Interviewer: The target is a NadR/Ttd14 AAA domain-containing protein from Bacteroidota.

Target sequence: MIEKQIYVITGGPGFGKTLIVEELRQLGYNCSKEFARDLILSEQESGGEVLPWKNPKLFQQNILQKRVAFFDSVPAGASAFADRGIPDQLAFARYRGFGTPEILSEYSQKYRYAPLVFVTPPWPEIFVNDSIRTETFEEACRIHEIVVETYISLNYQIIELPLLPLKLRTKYLLENLLNFENDAN

Starting minibinder: MSRLKGPKKSLREALEEFAGYLPADGPTEETLEEDVAELRAHGYTEEELREFRAIFRRRYFAAF

Structure prediction before any mutation:
């Protein structure tokens, strides 16, 4: 049986994840949308109400369904990247003080991504350029910590991307992926 | 009835105190406005209320 390999790319907000995912997509890799952002934008354009500030329960249910649909869409033997994963949803519930929702814990165990999870670590030089307040950077670091802890608790291996220009970060990611896949042959 | 106890506190402390009263399905814009109304009743300035809204929205309404 040939296993599909869906690699999660995650981390705290504002640490460069979007650019890496975009570069992988331009290189021809199958990359998911960032479903939370995508749903907000589409609901705002359509005048819909599936928004975190209007219907948080339905918003979270829709994101979970979209992540499962992406997971199921990847064929046997294929590789893909998920721009955040189901465990991110669990991590954000923890960050927000909602504990460990049972459905998110169950789905995180049921839908297993590739064992390597790539994270963009805190990067003060970039974040400082986009942030006016120390509390905002501190919040992003706390989110990063909870995300990493959540993936570790689910038995994933964390690969931290280096604080380097985009092409070198992407090269580092792909080298680790290639090494992992060669060792698993 | 007031959910805030004791002397005037920082906005982050108030956020954490309100967190004990959040709806089971998560906060909405209505939750935010109830919290803001209570802060206003406790003498927080309009500038402080603007900052509280920003903190609240980043915590609960951001797209991750």
């Amino acid at each position: 049986m040939i296993e599909k390999q869906i690699y999660v790319i995650t981390g705290g907000p504002g640490f460069g994840k979007t650019l890496i995912v975009e570069e992988l997509r331009q290189l021809g890799y199958n990359c998911s949308k960032e479903f939370a952002r995508d749903l907000i934008l589409s609901e705002q354009e359509s005048g819909g109400e599936v928004l975190p500030w209007k219907n948080p329960k339905l918003f979270q249910q829709n994101i979970l369904q979209k992540r499962v649909a992406f997971f199921d869409s990847v064929p046997a033997g294929a590789s893909a990247f998920a721009d955040r994963g189901i465990p991110d949803q669990l991590a954000f519930a923890r960050y927000r003080g909602f504990g460990t929702p049972e459905i998110l814990s169950e789905y995180s165990q049921k839908y297993r991504y590739a064992p390597l999870v790539f994270v963009t670590p805190p990067w003060p030089e970039i974040f400082v350029n986009d942030s006016i307040r120390t509390e905002t950077f501190e919040e992003a670091c706390r989110i990063h910590e909870i995300v990493v802890e959540t993936y570790i608790s689910l038995n994933y291996q964390i690969i931290e991307l280096p604080l380097l220009p985009l092409k070198l970060r992407t090269k580092y990611l792909l080298e680790n992926l290639l090494n992992f896949e060669n060792d698993a042959n | 009835m007031s959910r805030l106890k004791g002397p005037k506190k920082s906005l982050r402390e108030a956020l954490e105190e309100f967190a004990g009263y959040l709806p089971a399905d998560g906060p909405t814009e209505e939750t935010l406005e109830e919290d803001v109304a209570e802060l206003r009743a406790h003498g927080y300035t309009e500038e402080e209320l603007r900052e509280f809204r920003a903190i609240f929205r980043r915590r609960y309404f951001a797209a991750f």

Designer: Every structure and outcome here is a computed prediction, and none comes from an assay.

Interviewer: Round one makes R12E, R59Q, Y60L and A62S in the binder. On the target, Arg12 pairs with Glu135, Tyr60 lies against Arg96 and Phe98, and the backbones of Arg59 and Ala62 hydrogen-bond to Arg96. What happens?

Designer: The set is predicted to be strongly damaging. The binder shifts, Glu12 loses contact, and Leu60 only grazes Arg96. Gln59 and Ser62 bond instead to the target's Glu139 and Glu135, which probably cannot replace the hold on Arg96 and Phe98.

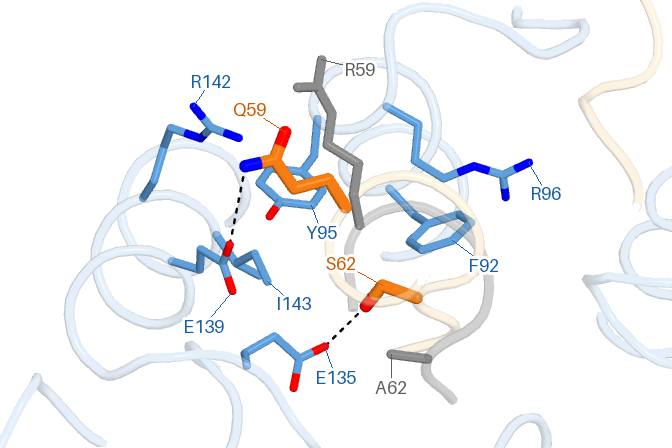
Binder substitutions A62S and R59Q near the target's Arg96, Glu135 and Glu139, with old side chains gray, new ones orange and target residues blue. Each close-up shows one of several predicted models, with close polar atoms joined by dashes; the discussion ignores those that don't recur across predictions.

Interviewer: Next, R12E comes with A63W and F64D. Ala63 touches the target's Ala36 and Arg37, and Phe64 its Pro13, Phe92 and Ile143.

Designer: The predicted effect is negative. In a different pose, Trp63 reaches the target's Ile40, Pro52 and Ile132, and Asp64 pairs with its Arg67. The lost Glu135 salt bridge or the tryptophan's bulk could be responsible.

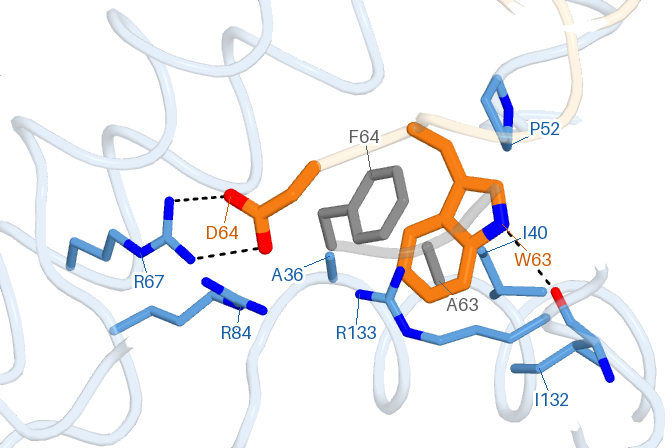
F64D and A63W beside the target's Ile40, Pro52, Arg67 and Ile132.

Interviewer: What about F64D alone, replacing that same ring at the binder's tip?

Designer: It is predicted to be advantageous, and joins the parent sequence. Asp64 keeps contact with the target's Phe92 and forms a salt bridge with Arg96. With several target arginines nearby, a negative charge seems to suit this spot better than a hydrophobic ring.

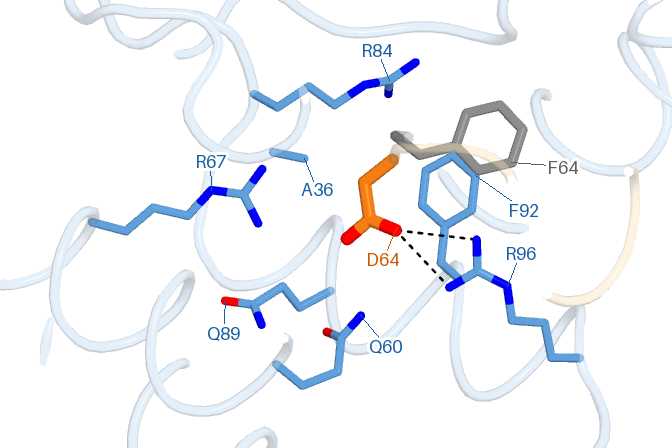
F64D among the target's Arg67, Arg84, Phe92 and Arg96.

Interviewer: Round four combines L22S, E29I and D64N. Besides Asp64's salt bridge, Leu22 contacts the target's Phe98, and Glu29 bonds to its Trp53, backbone to backbone.

Designer: This time the predicted effect is strongly negative, and the pose moves. Ile29 keeps the backbone bond, but Ser22 leaves Phe98 and neutral Asn64 forms no salt bridge. Either loss could matter.

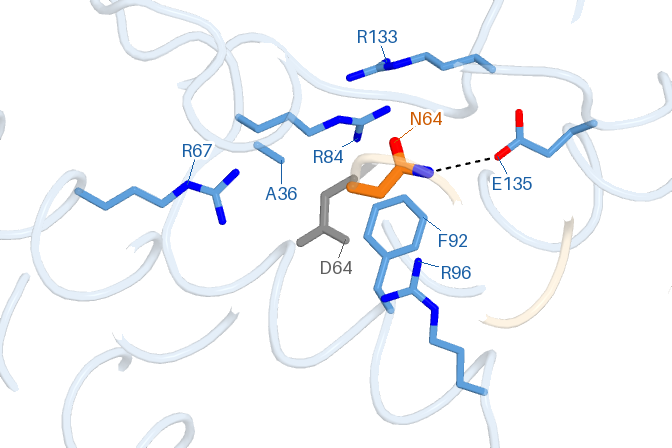
D64N with the target's Arg67, Phe92 and Arg96.

Interviewer: And D25Q, R58Q and F61V? Asp25 rests against the target's Lys57, Arg58 pairs with its Glu139, and Phe61 covers its Pro52 and Trp53.

Designer: They are predicted to be severely damaging, with no reliable placement for the binder. Removing two charges and an aromatic ring plausibly weakens several anchors at once.

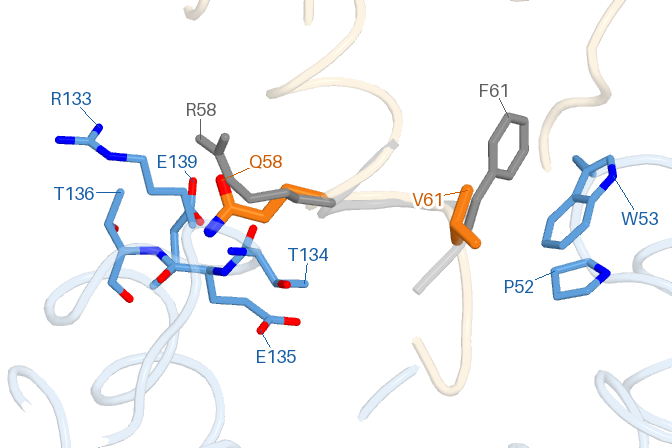
R58Q and F61V, overlaid on the parent's pose, near the target's Pro52, Trp53 and Glu139.

Interviewer: Round six tries D25E, Y60I and D64Y, altering the contacts with the target's Lys57, Phe98 and Arg96.

Designer: The predicted effect is strongly negative. Glu25 only brushes Lys57, and Ile60 keeps Phe98 but not Arg96. Tyr64 touches the target's Pro13, Phe92 and Ile143, yet the salt bridge is gone, as are the bonds from the binder's Arg59 and Ala62 backbones to Arg96. Loosening that arginine may outweigh the extra packing.

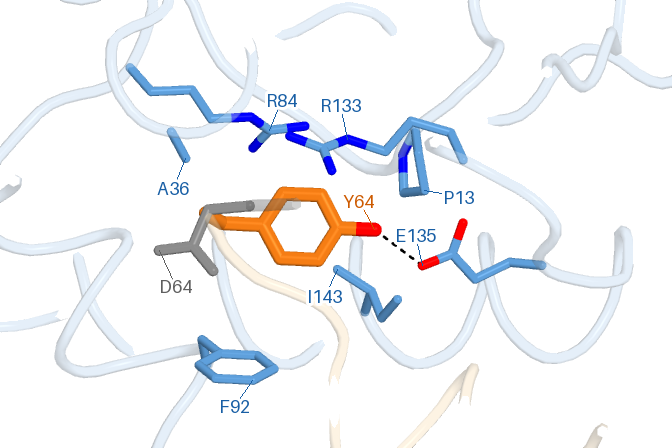
D64Y amid the target's Pro13, Arg84, Phe92 and Ile143.

Interviewer: How does A63L fare? The alanine now touches only the target's Ala36.

Designer: It is predicted to be damaging, although Leu63 also reaches the target's Arg37 and Ile40. The contacts don't explain the drop.

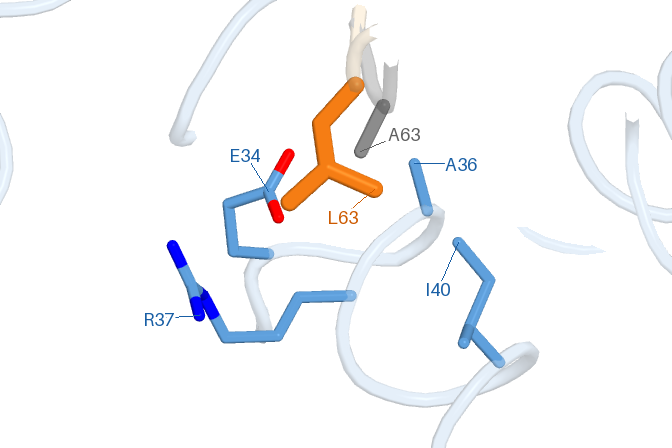
A63L beside the target's Ala36, Arg37 and Ile40.

Interviewer: Round eight makes I55L, F56Y and Y60A in the binder's third helix. Ile55 and Phe56 have no lasting contacts, while Tyr60 meets the target's Arg96 and Phe98.

Designer: The predicted effect is positive, so all three enter the parent sequence. Leu55 skims the target's Glu139. Tyr56 and Ala60 both touch Phe98, as the binder's Leu15, Ala19 and Pro23 now do, although Asp25 leaves the target's Lys57. Shrinking residue 60 may open a hydrophobic pocket for Phe98, but the credit belongs to the group.

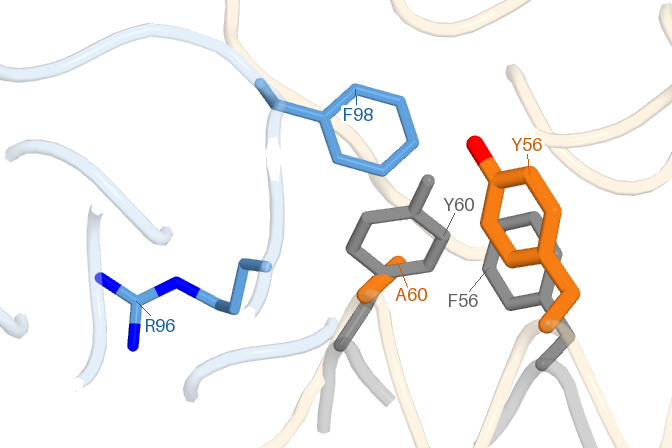
Y60A and F56Y with the target's Arg96 and Phe98.

Interviewer: Then A60L changes just that alanine beside the target's Phe98.

Designer: Leucine is predicted to be damaging. It touches Phe98 itself, but the binder's Leu15, Ala19 and Pro23 no longer do. That supports the pocket idea: a larger side chain appears to keep the ring from settling in.

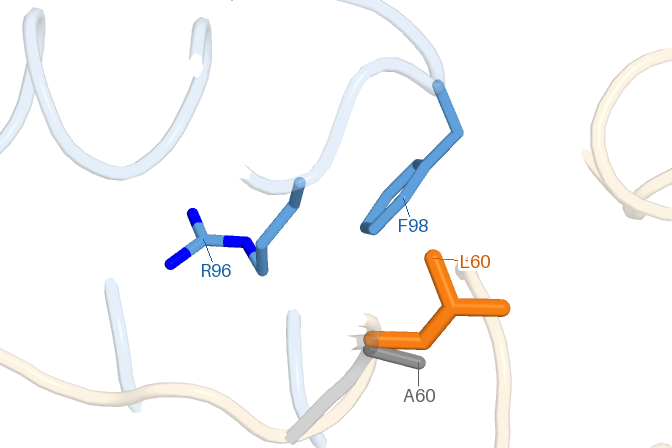
A60L next to the target's Arg96 and Phe98.

Interviewer: Round ten brings G26A, A60W and D64Q. Gly26 is just within reach of the target's Pro56, and Ala60 meets Phe98. In this parent, Asp64 pairs with the target's Arg67 and bonds through its backbone to Arg84 and Arg133.

Designer: Together they are predicted to be heavily damaging. Ala26 contacts Pro56 and Trp60 contacts Arg96 and Phe98, but the binder's Leu15 and Pro23 lose Phe98. Gln64 moves to the target's Pro52, Phe59, Gln60 and Arg96. A crowded pocket and a missing charge probably both contribute.

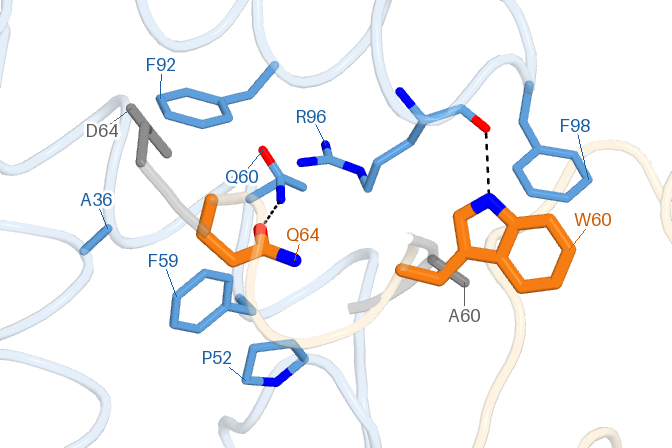
D64Q and A60W with the target's Pro52, Phe59, Gln60, Arg96 and Phe98.

Interviewer: What of E29N, L55Q, R58K and R59E? On the target, Glu29 holds Trp53, Leu55 skims Glu139, Arg58 pairs with Glu139, and Arg59 bonds to the backbones of Tyr95 and Arg96.

Designer: The predicted effect is sharply negative, and no convincing complex emerges. Glutamate cannot donate the side-chain hydrogen bonds that arginine can, which is one possible cause.

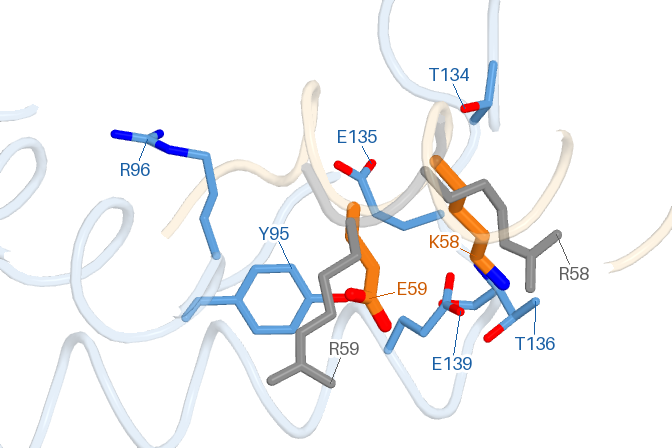
R59E and R58K, overlaid on the parent's pose, near the target's Tyr95, Arg96 and Glu139.

Interviewer: Round twelve has D25M, P27Q, A62L and A63D. Asp25 grazes the target's Pro56, and Pro27 touches its Phe98. Ala62 sits against its Phe92 and Tyr95, and Ala63 against its Phe59.

Designer: These are predicted to be very damaging, leaving the binder's position uncertain. Two nonpolar contacts become polar, and leucine may crowd the tail, but I cannot separate those effects.

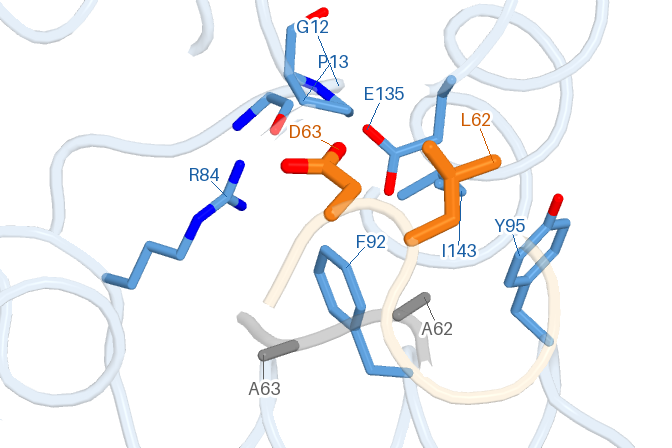
A63D and A62L, overlaid on the parent's pose, near the target's Arg84, Phe92 and Tyr95.

Interviewer: Now take L15M, R59S, A62Y and D64F. On the target, Leu15 touches Phe98, Arg59 and Ala62 hold Tyr95 and Arg96, and Asp64 pairs with Arg67.

Designer: A large negative effect is predicted, with no dependable binding arrangement. The tail trades a charge for two bulky rings, and serine is probably too short to do Arg59's job.

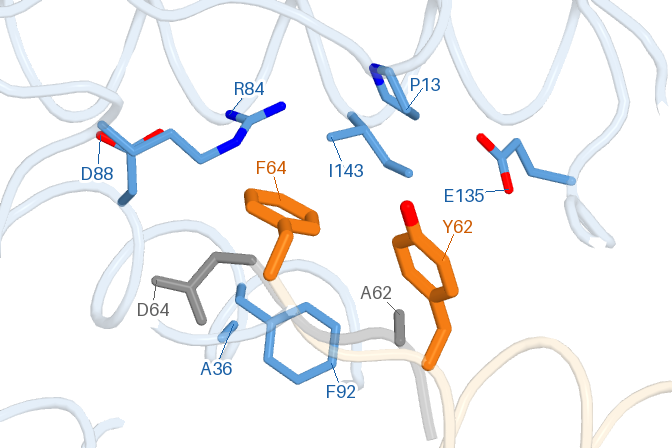
D64F and A62Y near the target's Arg84, Asp88 and Phe92.

Interviewer: Round fourteen makes S10N, G20K, L22A and E29Y. Ser10 and Gly20 make no regular contact, Leu22 touches the target's Phe98, and Glu29 lies along its Trp53.

Designer: The combination is predicted to be advantageous and becomes the parent sequence. Asn10 and Lys20 stay off the target, Ala22 retains Phe98, and Tyr29 retains the packing and backbone bond with Trp53. The binder's Asp25 gains a salt bridge with the target's Lys57, though Pro23 loses Phe98 and Arg59 loses a bond to Arg96. The new charge pair may help, as may an aromatic neighbor for Trp53, but no substitution is isolated.

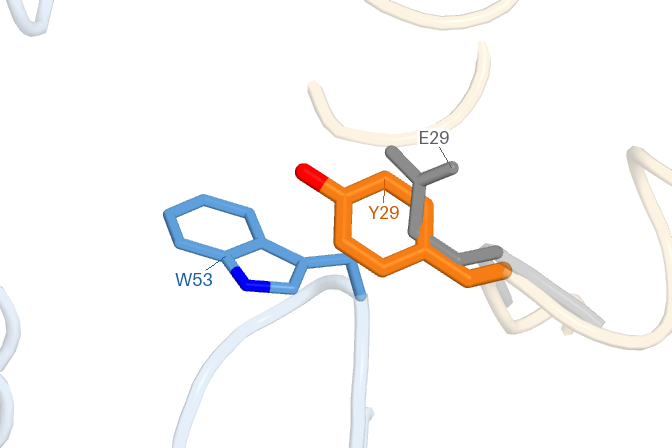
E29Y beside the target's Trp53.

Interviewer: How about L15P, A19E and A22F, all at residues touching the target's Phe98?

Designer: The predicted effect is severely negative, and the binder finds no trustworthy placement. Proline may disrupt the first helix, while glutamate brings charge and phenylalanine brings bulk to a hydrophobic pocket.

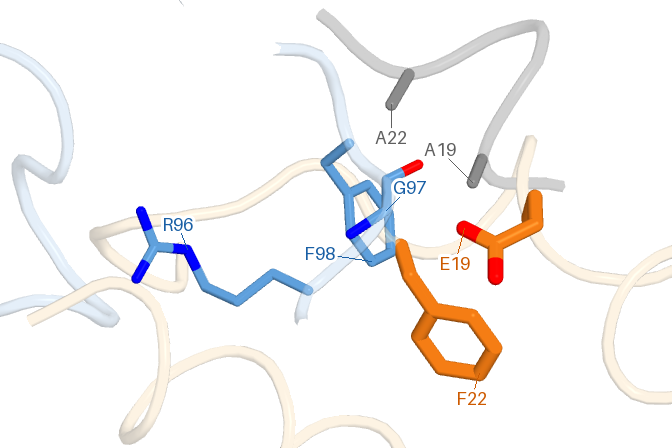
A19E and A22F, overlaid on the parent's pose, near the target's Gly97 and Phe98.

Interviewer: And A63V? Ala63 touches the target's Phe59, and its backbone bonds to Arg133.

Designer: Valine is predicted to be tolerated, with little change, so the parent sequence stays. It keeps both contacts and adds the target's Ala36, Ile40 and Pro52. As with leucine earlier, touching more brings no predicted gain.

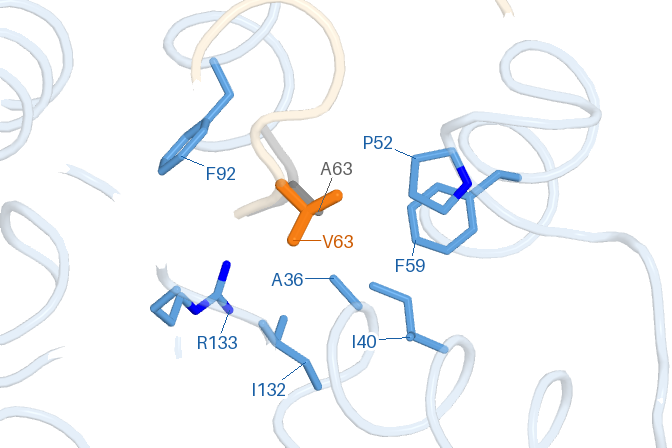
A63V among the target's Ala36, Ile40, Pro52 and Phe59.

Interviewer: Which design comes out best overall?

Designer: The one from round fourteen, carrying S10N, G20K, L22A, E29Y, I55L, F56Y, Y60A and F64D. It is predicted to be far better than the start, with a confidently modelled interface.

Final minibinder: MSRLKGPKKNLREALEEFAKYAPADGPTYETLEEDVAELRAHGYTEEELREFRALYRRRAFAAD

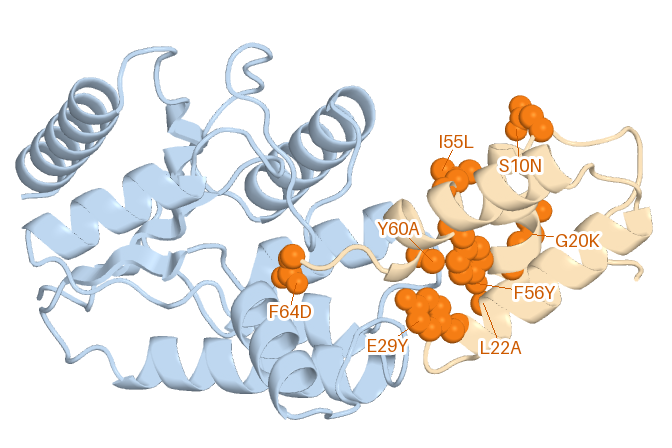
The whole final complex, with the target pale blue, the binder pale orange and side chains that differ from the start as orange spheres.

Interviewer: So what does this target want from a binder?

Designer: The predictions favor a hydrophobic pocket for the target's Phe98, lined by the binder's Leu15, Ala19, Ala22, Pro27, Tyr56 and a small residue at 60. They also favor aspartate at 64, near the target's Arg67, Arg84 and Arg133, preceded by alanine at 62 and alanine or valine at 63.

With less direct evidence, they support aromatic binder residues at 29 and 61 against the target's Trp53, Asp25 facing its Lys57, Arg58 facing its Glu139, and Arg59 along its Tyr95 and Arg96. They disfavor bulk at 60, leucine at 63 and losing the charge at 64, even when the replacement touches more of the target.